# Minibinder replacements against an Aspergillus MYND-type domain-containing protein

The target is a MYND-type domain-containing protein from Aspergillus.

Target sequence: MLRHEVLPYIRQKLDTDGLGEQMLAACRAKEGDKELFDPPKYTTILMGALIMRAGGQISPASLEHLRALVSQVTCNVRYVLPLADEAFRSPGRAQFLAALYHYQAGVPRSFEVTSCFHCGQIESDVGHALRRCGRCKEAWYCDKDCQRGHWRDHKHSCVPMDERRMLNV

Starting binder sequence: SEREEEIAQVALAFIRLLASELGIDLDDDDDDDDDGRRRFLRRVERKPRRAVRRGKIRPSDYHIFQAAMSFIR

A model of the two together, with the target as the first chain:
Amino acid sequence: MLRHEVLPYIRQKLDTDGLGEQMLAACRAKEGDKELFDPPKYTTILMGALIMRAGGQISPASLEHLRALVSQVTCNVRYVLPLADEAFRSPGRAQFLAALYHYQAGVPRSFEVTSCFHCGQIESDVGHALRRCGRCKEAWYCDKDCQRGHWRDHKHSCVPMDERRMLNV
Amino acid sequence: SEREEEIAQVALAFIRLLASELGIDLDDDDDDDDDGRRRFLRRVERKPRRAVRRGKIRPSDYHIFQAAMSFIR
Repeated sequence: MLRHEVLPYIRQKLDTDGLGEQMLAACRAKEGDKELFDPPKYTTILMGALIMRAGGQISPASLEHLRALVSQVTCNVRYVLPLADEAFRSPGRAQFLAALYHYQAGVPRSFEVTSCFHCGQIESDVGHALRRCGRCKEAWYCDKDCQRGHWRDHKHSCVPMDERRMLNV
Repeated sequence: SEREEEIAQVALAFIRLLASELGIDLDDDDDDDDDGRRRFLRRVERKPRRAVRRGKIRPSDYHIFQAAMSFIR
């Protein structure tokens, strides 16, 4: 099945008889449980991301719940450099919040498109290409304001490409 | 139930889509019968975890596979 045929199939299934909301509700019902490996609140966020990836319907109440969860989740991402976001690998939290802000049912939202490391927006959100950090060339920003705003987090992993010698294991 | 199977089919479609977008080949062995589903699901768990360990995908990408898997079992 070609990729563009899979998205409409998934969306149609999610939108039929409230399947997407049922899957979200199943995740939400577990949010009080502790998971040593997969925190339940993070699972709800990932389900929201999957529905948005397909372009499925998400109720206003579910969108508000997802937005409120972002500040409550943590994840352990110690093994991949650069590290900047404890809940998601950077720009994970910002990327998810930007997706929620711009989301329209029927319009799939990709999380693989390059997004700003500060605000999470993608080229189509801002109307121009993102710019890369000139020093490390591994972080992307809408403009200099976003780059400056992210520096506090980025400076600890901003290593010039010619000086980078280690891989995280 | 029929509803649970619908959820499982959506989750399987998500898994194949995510693997395709992340460059993970889940169909190396070309399993195409029901006896191969359990082996397919083991690959879905192992290959993304290995890709994280090798730095090819993010841990958040791996957690997406795990979220989808929770609806199949």

All structures and effects on binding described here are computed estimates, not measurements.

## 1. Leu18 to Arg

Leu18, in the binder's first helix, only grazes target Leu50. Replacing it with Arg leaves the predicted hold on the target much tighter, and this mutant becomes the working design. Arg18 forms a salt bridge with target Glu112, so the gain probably comes from exchanging an underused hydrophobic group for a complementary charge.

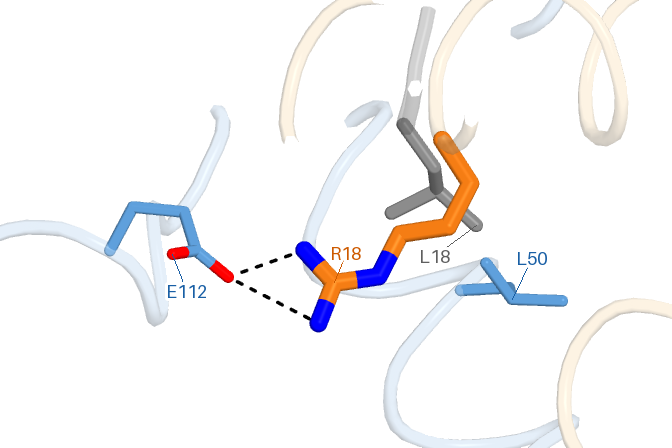
Leu18 to Arg near target Leu50 and Glu112, with the old side chain gray, the new one orange and target residues blue. Here and below, any dashes link polar atoms that lie close in one sampled model; the discussion ignores those that don't recur across predictions.

## 2. Arg3 to Phe, Ala13 to Leu

Binder Arg3 hydrogen-bonds to target Gln22 and the backbone of Asp17, and lies against Leu19. Binder Ala13 rests on target Tyr9 and Ile10. As modeled, the two replacements impair binding, and neither is kept. Leu13 has the same partners as Ala, while Phe3 packs against target Leu19 and Gln22 but cannot supply the hydrogen bonds. Their loss is a plausible cause, although the replacements are not separated.

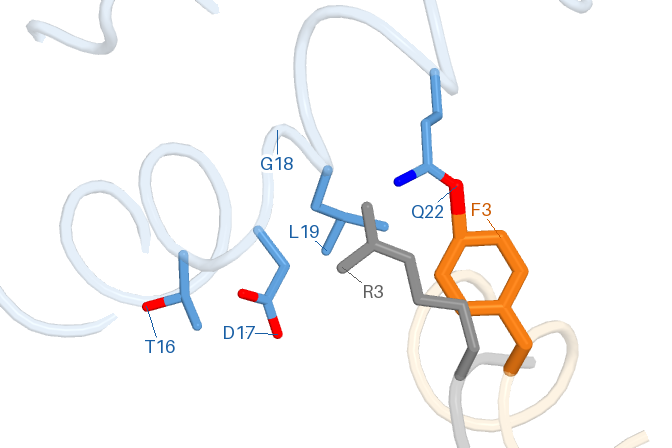
Arg3 to Phe beside target Asp17, Leu19 and Gln22.

## 3. Glu6 to Tyr

Glu6, in the binder's first helix, brushes target Leu19. With Tyr here, predicted affinity falls sharply, and the working design stands. The mutant cannot be placed reliably on the target, so no contacts explain the loss.

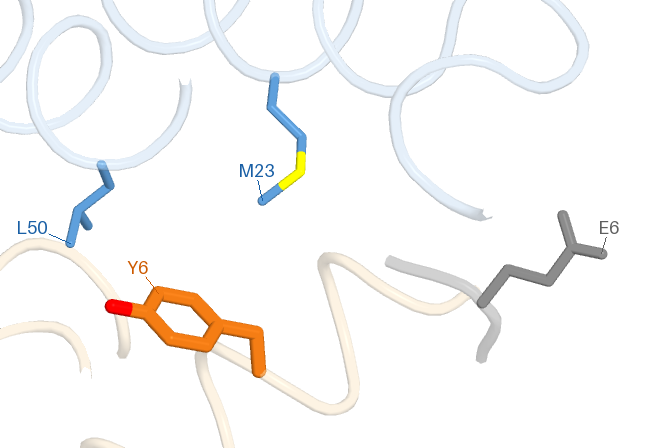
Glu6 to Tyr, overlaid on the working design's pose, with target Met23 and Leu50.

## 4. Arg3 to Glu

This replacement reverses the charge of the binder residue that bonds to target Asp17 and Gln22. The mutant is likely a looser binder than the working design and is set aside. Glu3 makes only marginal contact with target Gln22, and a new salt bridge from binder Glu6 to target Lys13 apparently fails to compensate. Like Phe, Glu cannot donate a hydrogen bond to the target's backbone.

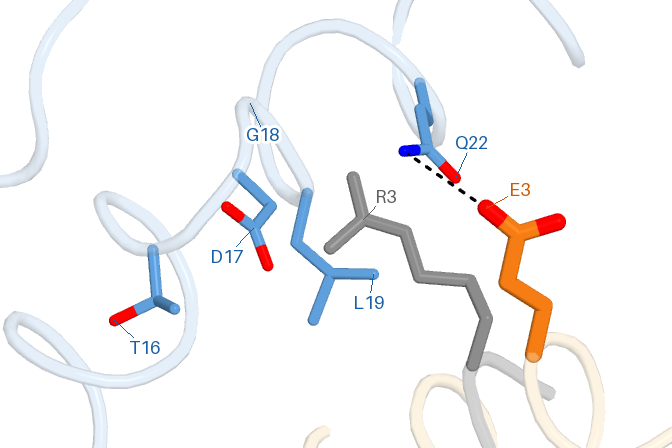
Arg3 to Glu beside target Asp17, Leu19 and Gln22.

## 5. Glu21 to Trp

Binder Glu21 forms a salt bridge with target Arg53 but also lies near the like charge of Glu112. The Trp mutant is predicted to bind far more weakly than the working design and is dropped. It has no dependable pose, so the cause is uncertain, but losing the salt bridge and adding a bulky ring among charged residues could both contribute.

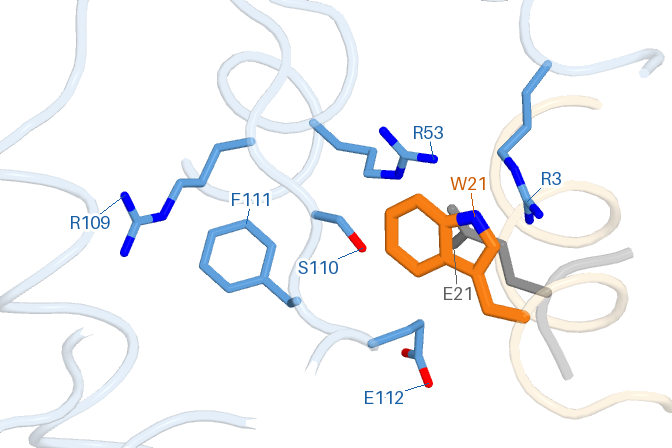
Glu21 to Trp, overlaid on the working design's pose, near target Arg3, Arg53 and Glu112.

## 6. Ser60 to Leu

Ser60, early in the binder's third helix, lightly touches target Tyr42 and Ala87. For Leu, the predicted effect on binding is unfavorable, and Ser stays. Leu60 only skims target Tyr42 and Leu46, suggesting that it finds little to pack against, though the contacts do not clearly account for the decline.

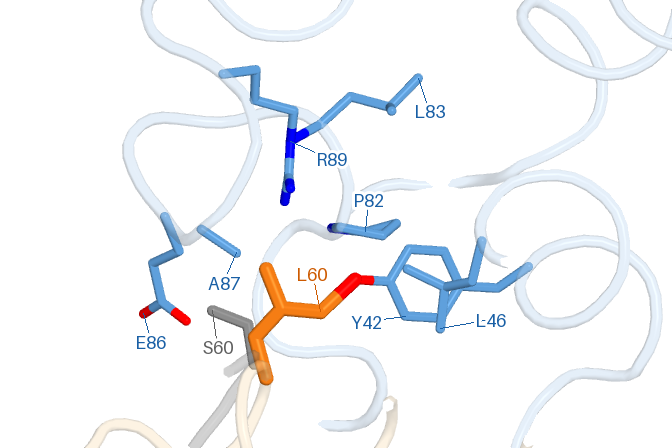
Ser60 to Leu near target Tyr42, Leu46 and Ala87.

## 7. Arg43 to Lys, Ile64 to Met

Arg43, in the binder's second helix, has no stable target contact, while Ile64, in the third, packs against target Leu46 and Leu50. Together the replacements leave the modeled grip much tighter, and both enter the working design. Lys43 also lacks a steady partner, and Met64 meets the same two leucines. Flexible Met may fit them better than branched Ile, but the contacts barely distinguish the two, and neither replacement can take sole credit.

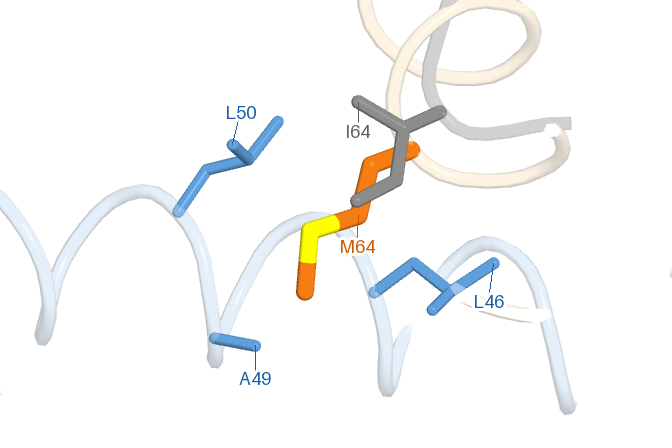
Ile64 to Met against target Leu46, Ala49 and Leu50.

## 8. Arg18 to Tyr, Leu22 to Tyr, Arg49 to Gln, His63 to Ala

Binder Arg18 pairs with target Glu112 and packs on Leu50, and binder Leu22 grazes the same glutamate. Binder Arg49 has no steady partner, and His63 rests on target Tyr42. In the model, this combination severely impairs binding and is discarded. Tyr18 retains the packing but loses the salt bridge, Tyr22 hydrogen-bonds to target Glu112, and Ala63 loses target Tyr42. The missing charge pair is a reasonable suspect, given mutant 1, but the other replacements may share the blame.

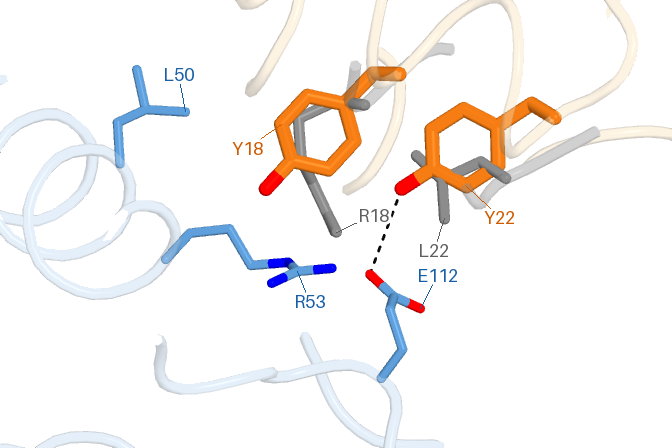
Arg18 to Tyr and Leu22 to Tyr near target Leu50, Arg53 and Glu112.

## 9. Arg3 to Phe, Glu6 to Leu, Ala13 to Val, Arg53 to Phe

Binder Arg3 bonds to target Asp17 and Gln22, Glu6 skims target Leu19, and Ala13 meets target Tyr9 and Ile10. The binder's own Arg53 has no lasting contact. As a result of these replacements, expected affinity decreases steeply, and none is retained. No reliable pose emerges. Removing the binder Arg3 hydrogen bonds may contribute, but individual effects cannot be resolved.

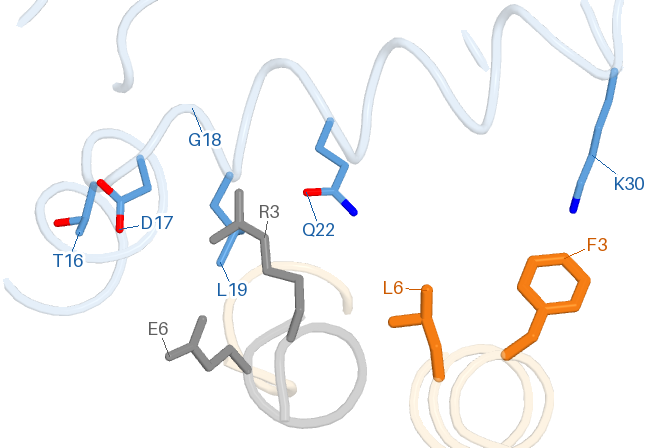
Arg3 to Phe and Glu6 to Leu, overlaid on the working design's pose, near target Asp17, Leu19 and Gln22.

## 10. Leu17 to Tyr, Asp61 to Ala, His63 to Tyr, Ala67 to Val

Binder Leu17 packs against target Val6, Leu7 and Ile10, and Asp61 sits near the like-charged target Glu112. Binder His63 contacts target Tyr42, while Ala67 scarcely reaches target Thr43, Leu46 and Met47. The mutant is likely a tighter binder and becomes the working design, with all four replacements.

Tyr17 packs against target Arg3, Val6 and Leu7 and hydrogen-bonds to Arg53. Ala61 removes a possible repulsion. Tyr63 extends to target Leu83, Asp85 and Glu86, bonding to the Asp85 backbone. Val67 packs against the three residues Ala barely reached, plus target Leu50. Any of these could underlie the gain.

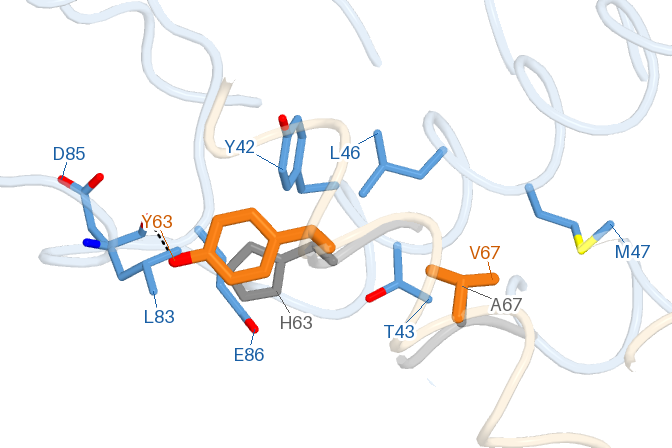
His63 to Tyr and Ala67 to Val among target Tyr42, Thr43, Leu46, Met47, Leu83, Asp85 and Glu86.

## 11. Arg3 to Gln

Binder Arg3 still bonds to target Gln22 and the Asp17 backbone. The Gln mutant is predicted to bind more weakly than the working design, so Arg remains. Gln3 preserves the bond to target Gln22 and the packing on Leu19, but not the backbone bond, which Phe and Glu also lose. Arg's reach and charge therefore seem to matter. Binder Arg58 also loses its bonds to target Phe111 and Glu112.

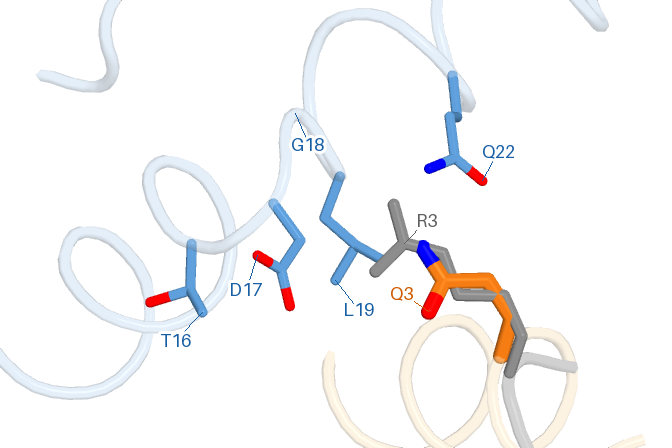
Arg3 to Gln beside target Asp17, Leu19 and Gln22.

## 12. Arg3 to Glu, Ser20 to Gly, Arg58 to Gly, Phe71 to Tyr

Binder Arg3 bonds to target Asp17 and Gln22, and Ser20 grazes target Arg3. The binder's loop residue Arg58 bonds to the target Phe111 backbone and pairs with Glu112, while Phe71 packs against target Met23, Ala26, Cys27 and Met47. The computed effect is strongly unfavorable, and the working design is unchanged. No trustworthy pose is found. Glu3 is already unfavorable alone, and Gly58 cannot form the salt bridge, so several losses may combine.

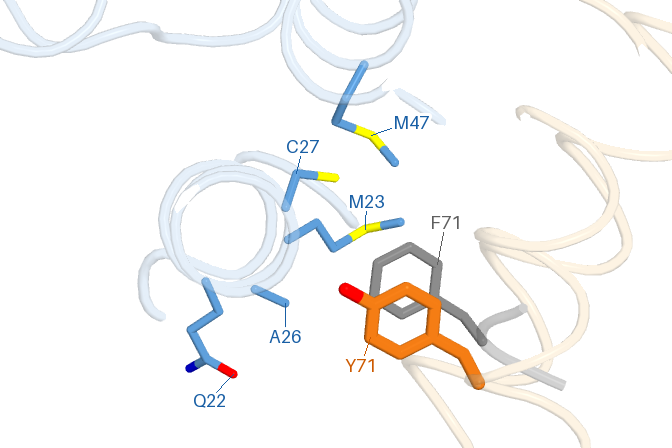
Phe71 to Tyr near target Met23, Ala26, Cys27 and Met47.

## 13. Ser20 to Gln, Ser60 to Ile, Met64 to Ile, Phe71 to Asn

The two binder serines touch the target only lightly. Binder Met64 covers target Leu46 and Leu50, and Phe71 occupies the patch around target Met23 and Met47. These replacements leave the predicted hold much looser and are not adopted. The pose shifts: Gln20 has no steady partner, Ile60 meets target Asn168, Ile64 keeps only Leu50, and Asn71 keeps only Met23. Reduced hydrophobic packing is a likely cause, though no single replacement is isolated.

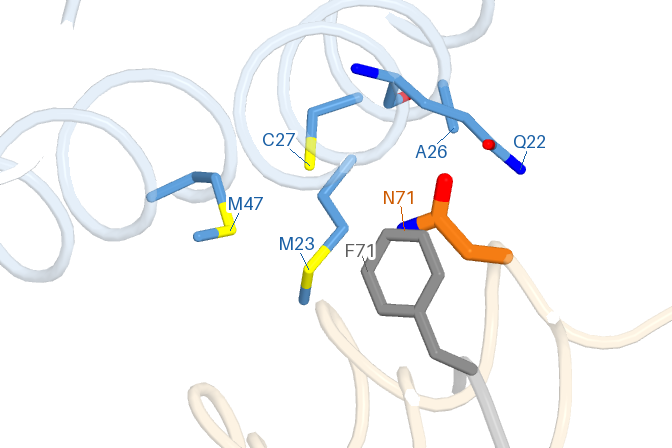
Phe71 to Asn near target Met23, Ala26, Cys27 and Met47.

## 14. Met64 to Leu

Binder Met64 lies against target Leu46 and Leu50. Modeled with Leu instead, the binder appears to bind less well, and Met is kept. Leu64 has the same partners, so the contacts do not explain the difference. An unbranched chain may fit best here, consistent with the mutants involving Ile.

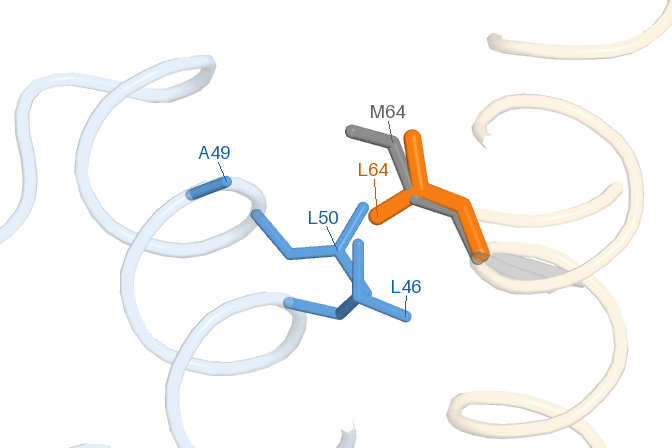
Met64 to Leu against target Leu46, Ala49 and Leu50.

## 15. Tyr63 to Lys

Binder Tyr63 packs against target Tyr42, Leu83, Asp85 and Glu86 and bonds to the Asp85 backbone. With Lys, predicted affinity holds roughly steady, and the working design retains Tyr. Lys63 packs on target Leu46, bonds to the Leu83 and Asp85 backbones and forms a salt bridge with Glu86. These interactions probably offset the lost ring packing.

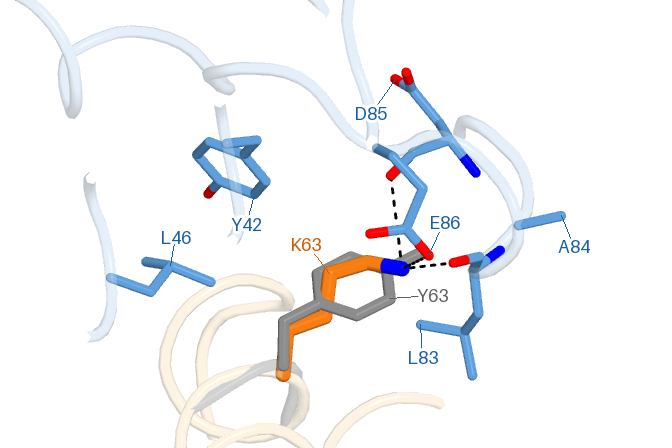
Tyr63 to Lys near target Tyr42, Leu46, Leu83, Asp85 and Glu86.

## Final design and target preferences

The best design is mutant 10, which also carries the replacements from mutants 1 and 7. It is predicted to bind far better than the starting binder, with a confidently modeled interface.

Final sequence: SEREEEIAQVALAFIRYRASELGIDLDDDDDDDDDGRRRFLRKVERKPRRAVRRGKIRPSAYYMFQVAMSFIR

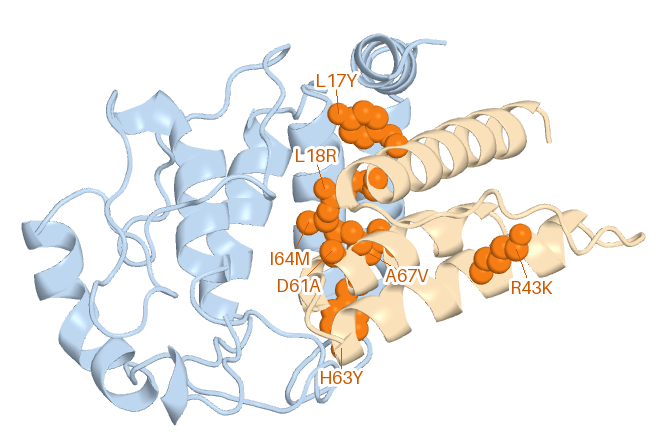
The final complex, with the target pale blue, the binder pale orange and side chains that differ from the start as orange spheres.

The predictions favor a hydrophobic center. Binder Ile7, Val10 and Phe14 cover target Ile10, Leu14, Leu19 and Met23, although these binder positions are never varied. Binder Met64, Val67 and Phe71 cover target Leu46, Leu50, Met47 and Cys27, with Met preferred to Leu at position 64.

Around this center, the predictions favor matched polar groups: binder Arg3 for the target Asp17 backbone and Gln22, binder Arg18 and Arg58 for target Glu112, and binder Glu21 and Tyr17 for target Arg53. Binder position 63 accepts Tyr or Lys, both of which bond to the target Asp85 backbone.

They disfavor replacing binder Arg3, or introducing Tyr at position 6, Trp at 21 or Leu at 60. Replacing Phe71 also appears risky, though it is tried only in combination.